The target is a DUF59 domain-containing protein, or one domain of it: MLTCNYPPEALKNKIFEEISNIRDPESGQTLREKKLIDYIHINDENVAVVFGPPNKFSLKSTCVYIGKKIKQIIIKVCPGKKIKVTIRHHKYEDEINNIISKS

The starting nanobody, numbered sequentially along its chain: EVQLVESGGGLVQAGGSLRLSCAASGRTFSIYVMGWFRQAPGKERTFVARIRWSDGSTYYADSVKGRFTISRDNAKNTVYLQMNSLKPEDTAIYYCAAFVFDPDYNGDFYWGQGTQVTVSS

Modelled complex:
């Protein structure tokens, strides 16, 4: 069973390192390489991550996959936080965000 | 589960050519993308090229554009990487990869065992 043992700044760094290695299925490039993580915010109860699409033509399915993967990683790193993962700068961001939130 | 088997690697002089093959078997109907990555000694695995299964569209890393061509044979569930104008910096283990999606947007990458490509000067 994983527990959240990280102090706040160390937790943010750990989450960033883990999610930065996610690969875009279309290009094979990592979120780090494409600089797609806009920000991470953490408080006592919550973790929020905002990311952007790999490119302006990225499929909804690719964007949903990335968002779900970010969420899965945060759950593994620090179970027990409320997690919100949001895409910005996509034509269908509302639909994508709704799918991510329900996963 | 998808199994991937690469072939075609070897030793070649700079300026030469090689053609890699990757045959997919198992639950291949769910493949979304197939492609190639490479890993030089002591380096991370990096993207080379991919082909989207639904429409055959291709995408290449900048370092190989104009020299490498990815193609497919749908009947054989096989992808090919034609590598021309090879350079010593292309030396690496080349891995075939397939990305598989299910309807709920869950996905994963499957990897072959790799095939060595060595380009001598």
């Amino acid at each position: 069973m994983l527990t959240c043992n990280y102090p706040p700044e160390a937790l943010k760094n750990k989450i960033f390192e883990e999610i930065s290695n996610i690969r875009d299925p279309e290009s094979g490039q990592t979120l780090r390489e494409k600089k797609l993580i806009d920000y991470i915010h953490i408080n006592d109860e919550n973790v929020a991550v905002v990311f952007g699409p790999p490119n302006k033509f990225s499929l909804k399915s690719t964007c949903v996959y990335i968002g779900k993967k970010i969420k899965q990683i945060i759950i593994k790193v620090c179970p027990g936080k409320k997690i919100k993962v949001t895409i910005r700068h996509h034509k269908y961001e509302d639909e994508i965000n709704n799918i991510i939130s329900k996963s | 589960e998808v199994q991937l088997v690469e072939s075609g690697g070897g030793l070649v002089q700079a300026g030469g050519s090689l053609r890699l093959s990757c045959a997919a078997s198992g639950r291949t109907f769910s493949i979304y993308v197939m492609g190639w990555f490479r890993q030089a000694p002591g380096k991370e695995r990096t993207f080379v090229a991919r082909i989207r299964w639904s429409d055959g569209s291709t995408y290449y890393a900048d370092s190989v554009k104009g020299r490498f061509t990815i193609s497919r044979d749908n009947a054989k569930n096989t992808v090919y990487l034609q590598m021309n104008s090879l350079k010593p910096e292309d030396t690496a283990i080349y891995y075939c990869a397939a990305f598989v999606f299910d309807p709920d947007y869950n996905g994963d990458f499957y990897w072959g065992q790799g095939t060595q490509v060595t380009v001598s000067s």

Every structure and effect described here comes from prediction, and none has been measured.

## Variant 1: Arg52Lys/Phe99Leu/Tyr105Asp

The starting nanobody is the first template, the design that variants are compared with until one surpasses it. It cannot be placed reliably on the target, so its Arg52 in CDR2 and Phe99 and Tyr105 in CDR3 have no assignable partners. With all three changed, predicted affinity is lower. The variant's placement is also uncertain, which leaves the comparison tentative and unexplained.

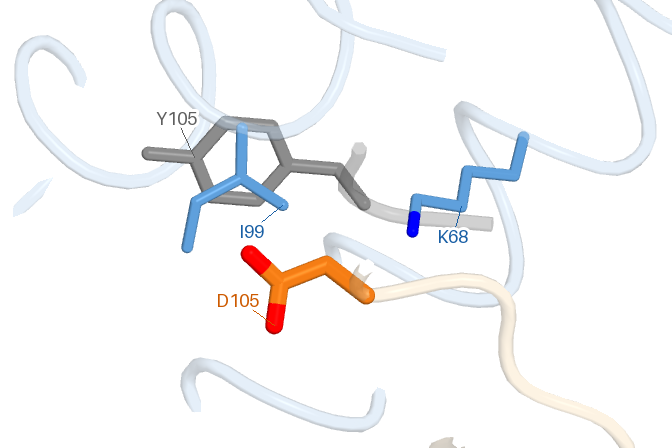
Tyr105Asp near the target's Lys68 and Ile99, with the old binder overlaid on the new pose; the old side chain is gray, the new one orange and target residues blue. The close-ups each come from a single predicted structure, whose polar contacts are dashed; only those that persist from model to model count as bonds in the text.

## Variant 2: Phe99Leu

Here only the CDR3 ring at position 99, still without known contacts, gives way to a smaller, branched side chain. The modelled interaction gets weaker. Neither design has a trustworthy position on the target, so no structural reason can be offered.

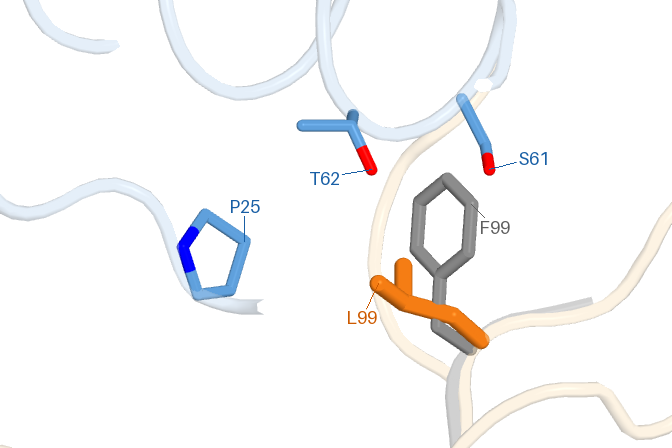
Phe99Leu near the target's Pro25, Ser61 and Thr62, with the old binder overlaid on the new pose.

## Variant 3: Arg52Lys/Tyr59Arg/Tyr105Lys

The binder's Arg52 becomes lysine, and its tyrosines at 59 in CDR2 and 105 in CDR3 become positively charged. None has an established partner. The combination is predicted to diminish binding, though again between two uncertain models, and the starting sequence remains the template.

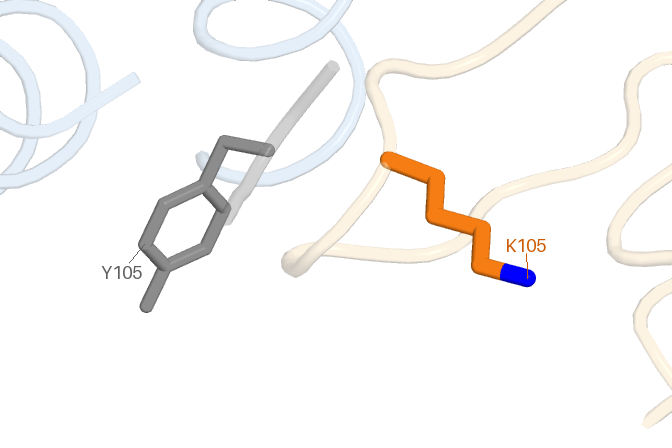
Tyr105Lys, with the old binder overlaid on the new pose and no target residue close enough to draw.

## Variant 4: Phe109Trp

Phe109, near the end of CDR3 and likewise without assignable contacts, is enlarged to tryptophan. Predicted affinity is higher, and a credible complex emerges. Trp109 lies against the target's Arg23 and Pro25 and hydrogen bonds to the Arg23 backbone. Indole offers a broader face than phenyl, along with an NH donor, and these probably help anchor the binder on this loop. The variant becomes the template.

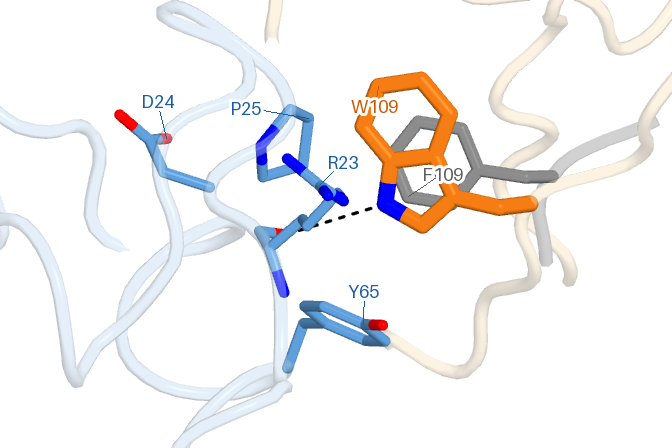
Phe109Trp with the target's Arg23, Asp24, Pro25 and Tyr65.

## Variant 5: Tyr32Asp/Gly107Asp/Trp109Tyr

In the template, Tyr32 of CDR1 rests against the target's Pro25 and Glu26 and hydrogen bonds to the latter. In CDR3, Gly107 grazes the target's Tyr65, and Trp109 covers Arg23 and Pro25. Replacing all three makes the modelled interaction much weaker, and the binder loses its defined position. Less aromatic surface around Pro25 and a new negative charge near Glu26 are plausible causes, but their effects cannot be separated.

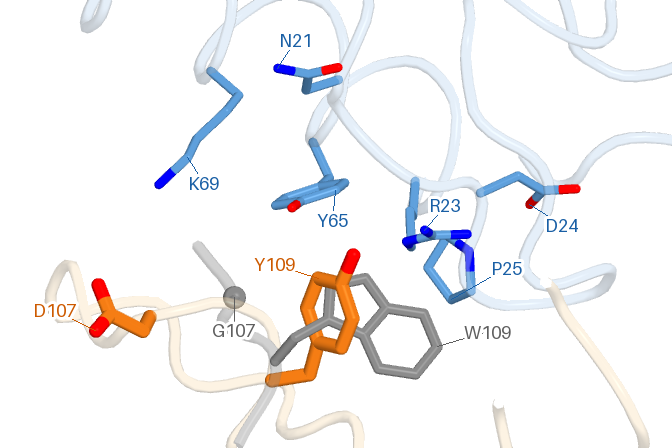
Trp109Tyr and Gly107Asp overlaid on the template's pose, with target residues including Arg23, Pro25, Tyr65 and Lys69.

## Variant 6: Phe99Leu

Leucine is tried at position 99 in the Trp109 template, where the phenylalanine touches the target's Pro25 and Tyr65. Predicted affinity is far lower, and no reliable complex forms. With these particular neighbours, the ring may supply surface that a smaller side chain cannot make up.

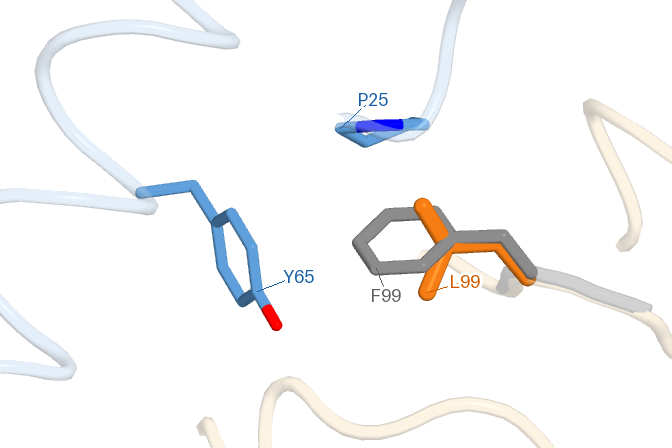
Phe99Leu overlaid on the template's pose, beside the target's Pro25 and Tyr65.

## Variant 7: Arg50Lys

Arg50 of CDR2 forms a salt bridge with the target's Glu26 and hydrogen bonds to its backbone. Lysine, which carries the same charge, is predicted to diminish binding sharply. The pose becomes uncertain, suggesting that charge alone is insufficient. Arginine's longer reach and spread of donors probably let it engage side chain and backbone together.

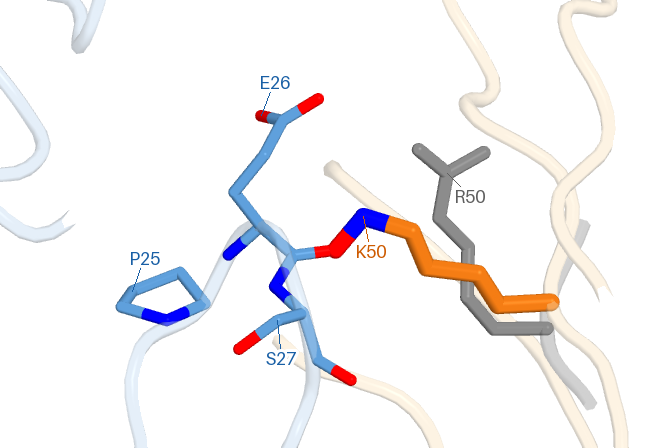
Arg50Lys with the target's Pro25, Glu26 and Ser27.

## Variant 8: Phe99Tyr

This change adds a hydroxyl to the binder ring that meets the target's Pro25 and Tyr65. The modelled interaction gets much weaker, with no dependable placement left. Aromatic character is evidently not enough; the hydroxyl may lack room or a polar partner.

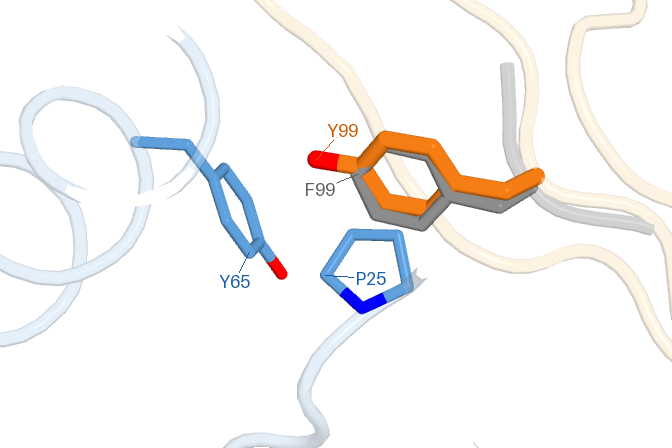
Phe99Tyr overlaid on the template's pose, beside the target's Pro25 and Tyr65.

## Variant 9: Phe99Met

Methionine puts a flexible, nonpolar chain where Phe99 contacts the target's Pro25 and Tyr65. Predicted affinity is again far lower, and the complex is poorly defined. Together with leucine and tyrosine, this suggests that the current template is sensitive to the exact shape at position 99.

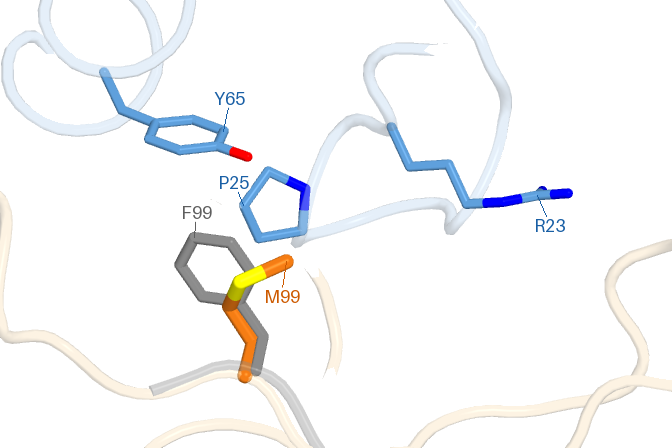
Phe99Met overlaid on the template's pose, with the target's Arg23, Pro25 and Tyr65.

## Variant 10: Trp109Arg

Arginine replaces the indole that lies over the target's Arg23 and Pro25 and bonds to the Arg23 backbone. The change is predicted to diminish binding greatly, and the binder no longer settles in place. Arginine can donate hydrogen bonds, but it probably covers proline less well and would bring positive charge close to Arg23.

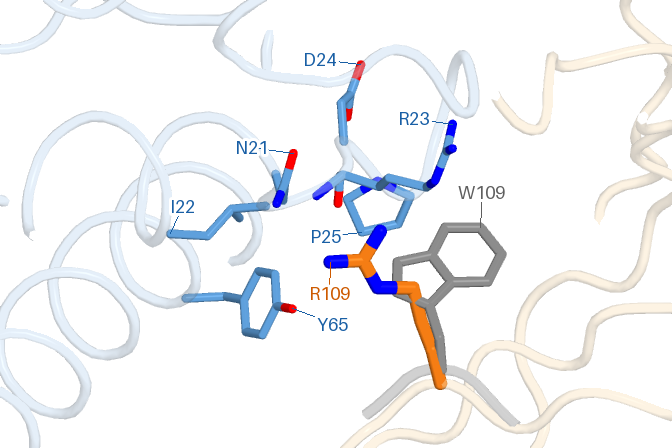
Trp109Arg overlaid on the template's pose, with target residues including Arg23, Asp24, Pro25 and Tyr65.

## Variant 11: Arg52Ile

The binder's Arg52 shares the target's Glu26 with Arg50, making its own salt bridge. With isoleucine in its place, the modelled interaction gets weaker and the placement becomes unreliable. A short hydrocarbon cannot pair with a carboxylate, which likely explains the loss.

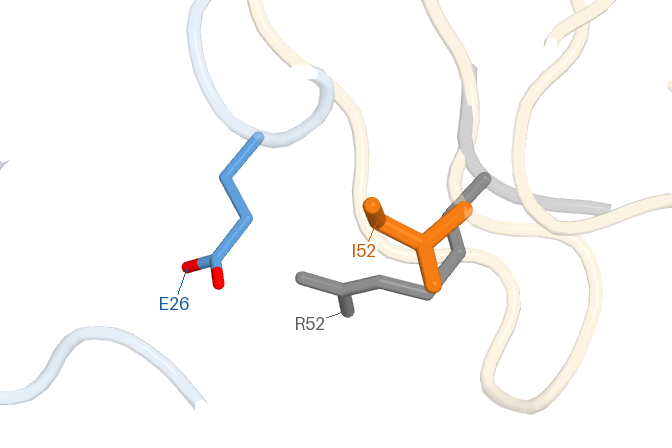
Arg52Ile with the target's Glu26.

## Variant 12: Phe101Met

Phe101 of CDR3 sits against Ser61 and Tyr65 on a target helix. Exchanging it for methionine is predicted to boost binding substantially. Met101 keeps the same partners, and the differences appear elsewhere. The binder's Tyr32 stops leaning on Glu26 and gains hydrogen bonds to Ser61 and Thr62, while its Arg52 reaches the target's Leu59. A slimmer, more flexible side chain may let the neighbouring loops settle closer to the helix. This variant is the new template.

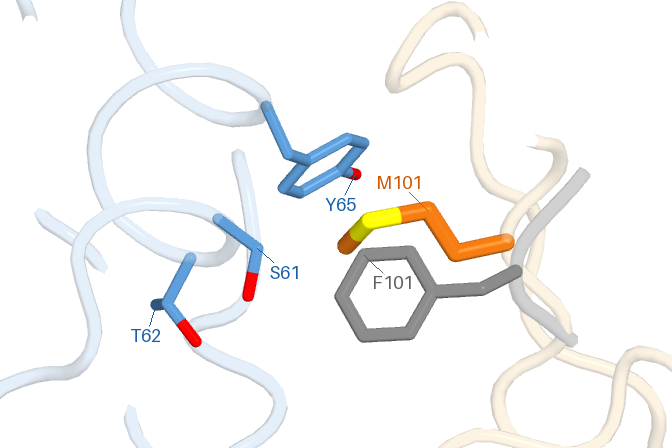
Phe101Met with the target's Ser61, Thr62 and Tyr65.

## Variant 13: Phe29Ser/Phe99Leu/Asp108Glu

Phe29 in CDR1 has no lasting contact with the target. In CDR3, Phe99 meets Pro25 and Tyr65, and Asp108 only brushes Lys69. With the three changes together, the modelled interaction gets stronger, and all are carried into the template.

Glu108 forms a salt bridge with the target's Lys69, and the backbone of the binder's Gly107 hydrogen bonds to the same lysine. Trp109 trades its bond to the Arg23 backbone for one to Tyr65. Ser29 makes no steady contact, while Leu99 retains Pro25 and Tyr65. Glutamate's extra reach is an attractive explanation, but no variant isolates it. Leucine, unfavorable earlier, is accommodated here, perhaps because Met101 or the accompanying changes alter the fit of CDR3.

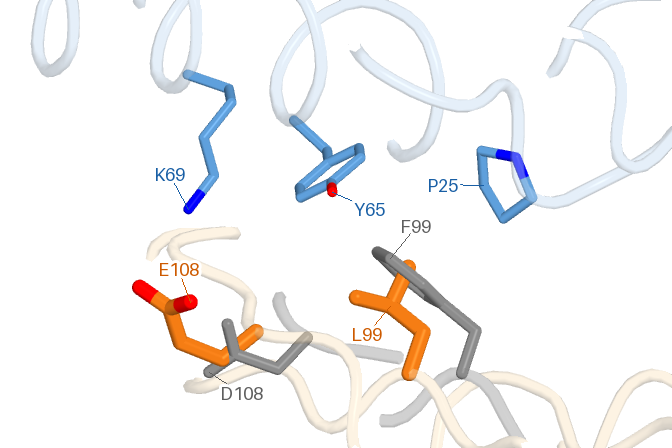
Phe99Leu and Asp108Glu with the target's Pro25, Tyr65 and Lys69.

## Variant 14: Val33Lys/Arg50Lys/Asn106Tyr

Val33 of CDR1 touches the target's Pro25, Arg50 holds Glu26 by side chain and backbone, and Asn106 of CDR3 hydrogen bonds to Gln72. Predicted affinity for the triple variant is far lower, and its pose is unresolved. Arg50Lys was damaging alone in an earlier template and may suffice here. A charge beside Pro25 or a bulky ring at position 106 could add to the loss.

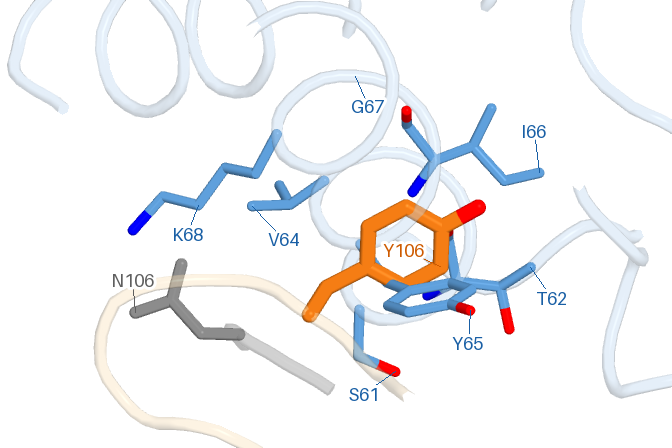
Asn106Tyr overlaid on the template's pose, with target residues including Ser61, Val64, Tyr65 and Lys68.

## Variant 15: Tyr32His/Val33Ile/Asp104Leu

The binder's Tyr32 contacts the target's Pro25 and Ser61 and hydrogen bonds to Ser61 and Thr62, including the Thr62 backbone. Val33 adjoins Pro25, and Asp104 in CDR3 bonds through its own backbone to Lys68. Changing all three is predicted to diminish binding.

Ile33 and Leu104 preserve the old contacts, but His32 only skims Glu26 and Ser61. The binder's Arg45 gains a backbone hydrogen bond to Arg23, while its Phe37 loses Gly28, Asn106 loses Gln72 and Trp109 loses Arg23. Histidine may be too short to stand in for tyrosine, although the other changes could contribute.

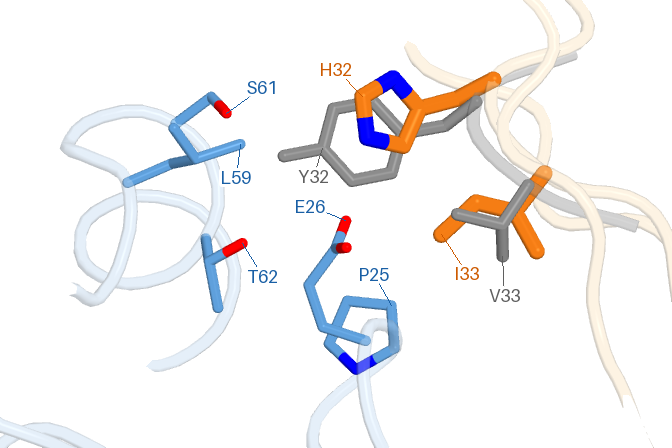
Tyr32His and Val33Ile with the target's Pro25, Glu26, Leu59, Ser61 and Thr62.

## Variant 16: Asp104Asn

This change removes the charge from binder residue 104, whose backbone bonds to the target's Lys68. Predicted affinity is essentially unchanged, and the template stays. Asn104 keeps the bond, as expected of a main-chain contact, so the charge seems to matter little.

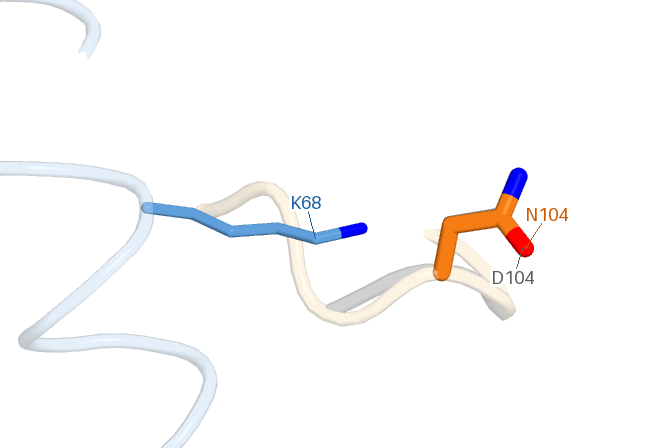
Asp104Asn with the target's Lys68.

## Variant 17: Ile31Thr

Ile31 in CDR1, which has no persistent target contact, becomes a smaller, polar threonine. The modelled interaction stays about as strong. Thr31 does not engage the target either, which probably explains the indifference, and the change is not kept.

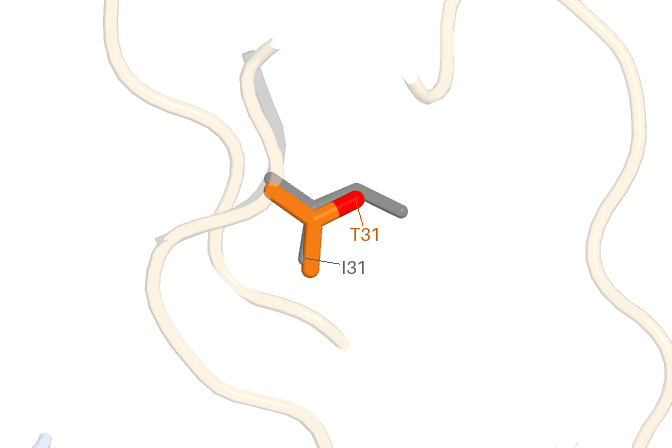
Ile31Thr, with no target residue close enough to draw.

## What the predictions favor

The best design is variant 13, which carries Phe29Ser/Phe99Leu/Phe101Met/Asp108Glu/Phe109Trp. Its interface is modelled with confidence, and its predicted affinity is far higher than that of the starting nanobody.

Its sequence is: EVQLVESGGGLVQAGGSLRLSCAASGRTSSIYVMGWFRQAPGKERTFVARIRWSDGSTYYADSVKGRFTISRDNAKNTVYLQMNSLKPEDTAIYYCAALVMDPDYNGEWYWGQGTQVTVSS

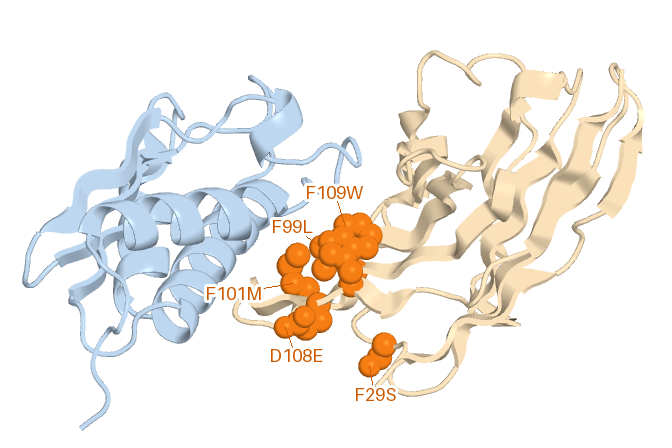
The whole final complex, with the target pale blue, the binder pale orange and side chains that differ from the start as orange spheres.

On the target loop from Arg23 to Gly28, the predictions favor nonpolar cover for Pro25 and arginines for Glu26. The binder's Tyr32, Val33, Leu99 and Trp109 surround the proline, with tryptophan preferred at 109. Arg50 and Arg52 pair with the glutamate. Framework Phe37 and Phe47, with Tyr59 of CDR2, cover Arg23, Ser27 and Gly28 between them, though their contributions are not tested separately.

Along the target helix, the favored binder has methionine at 101 against Tyr65 and tyrosine at 32 to bond with Ser61 and Thr62. Its Tyr105 meets Ser61 and Val64, and the CDR3 tip supplies polar contacts: the backbone at 104 to Lys68, Asn106 to Gln72, and Glu108 and the Gly107 backbone to Lys69.

The predictions argue against lysine at binder position 50, isoleucine at 52, arginine at 109 and, less directly, shorter side chains at 32. Positions 31 and 104 tolerate the single changes tried. Position 99 is best kept nonpolar and judged together with its neighbours, since the same leucine is disfavored in one setting and belongs to the best design in another.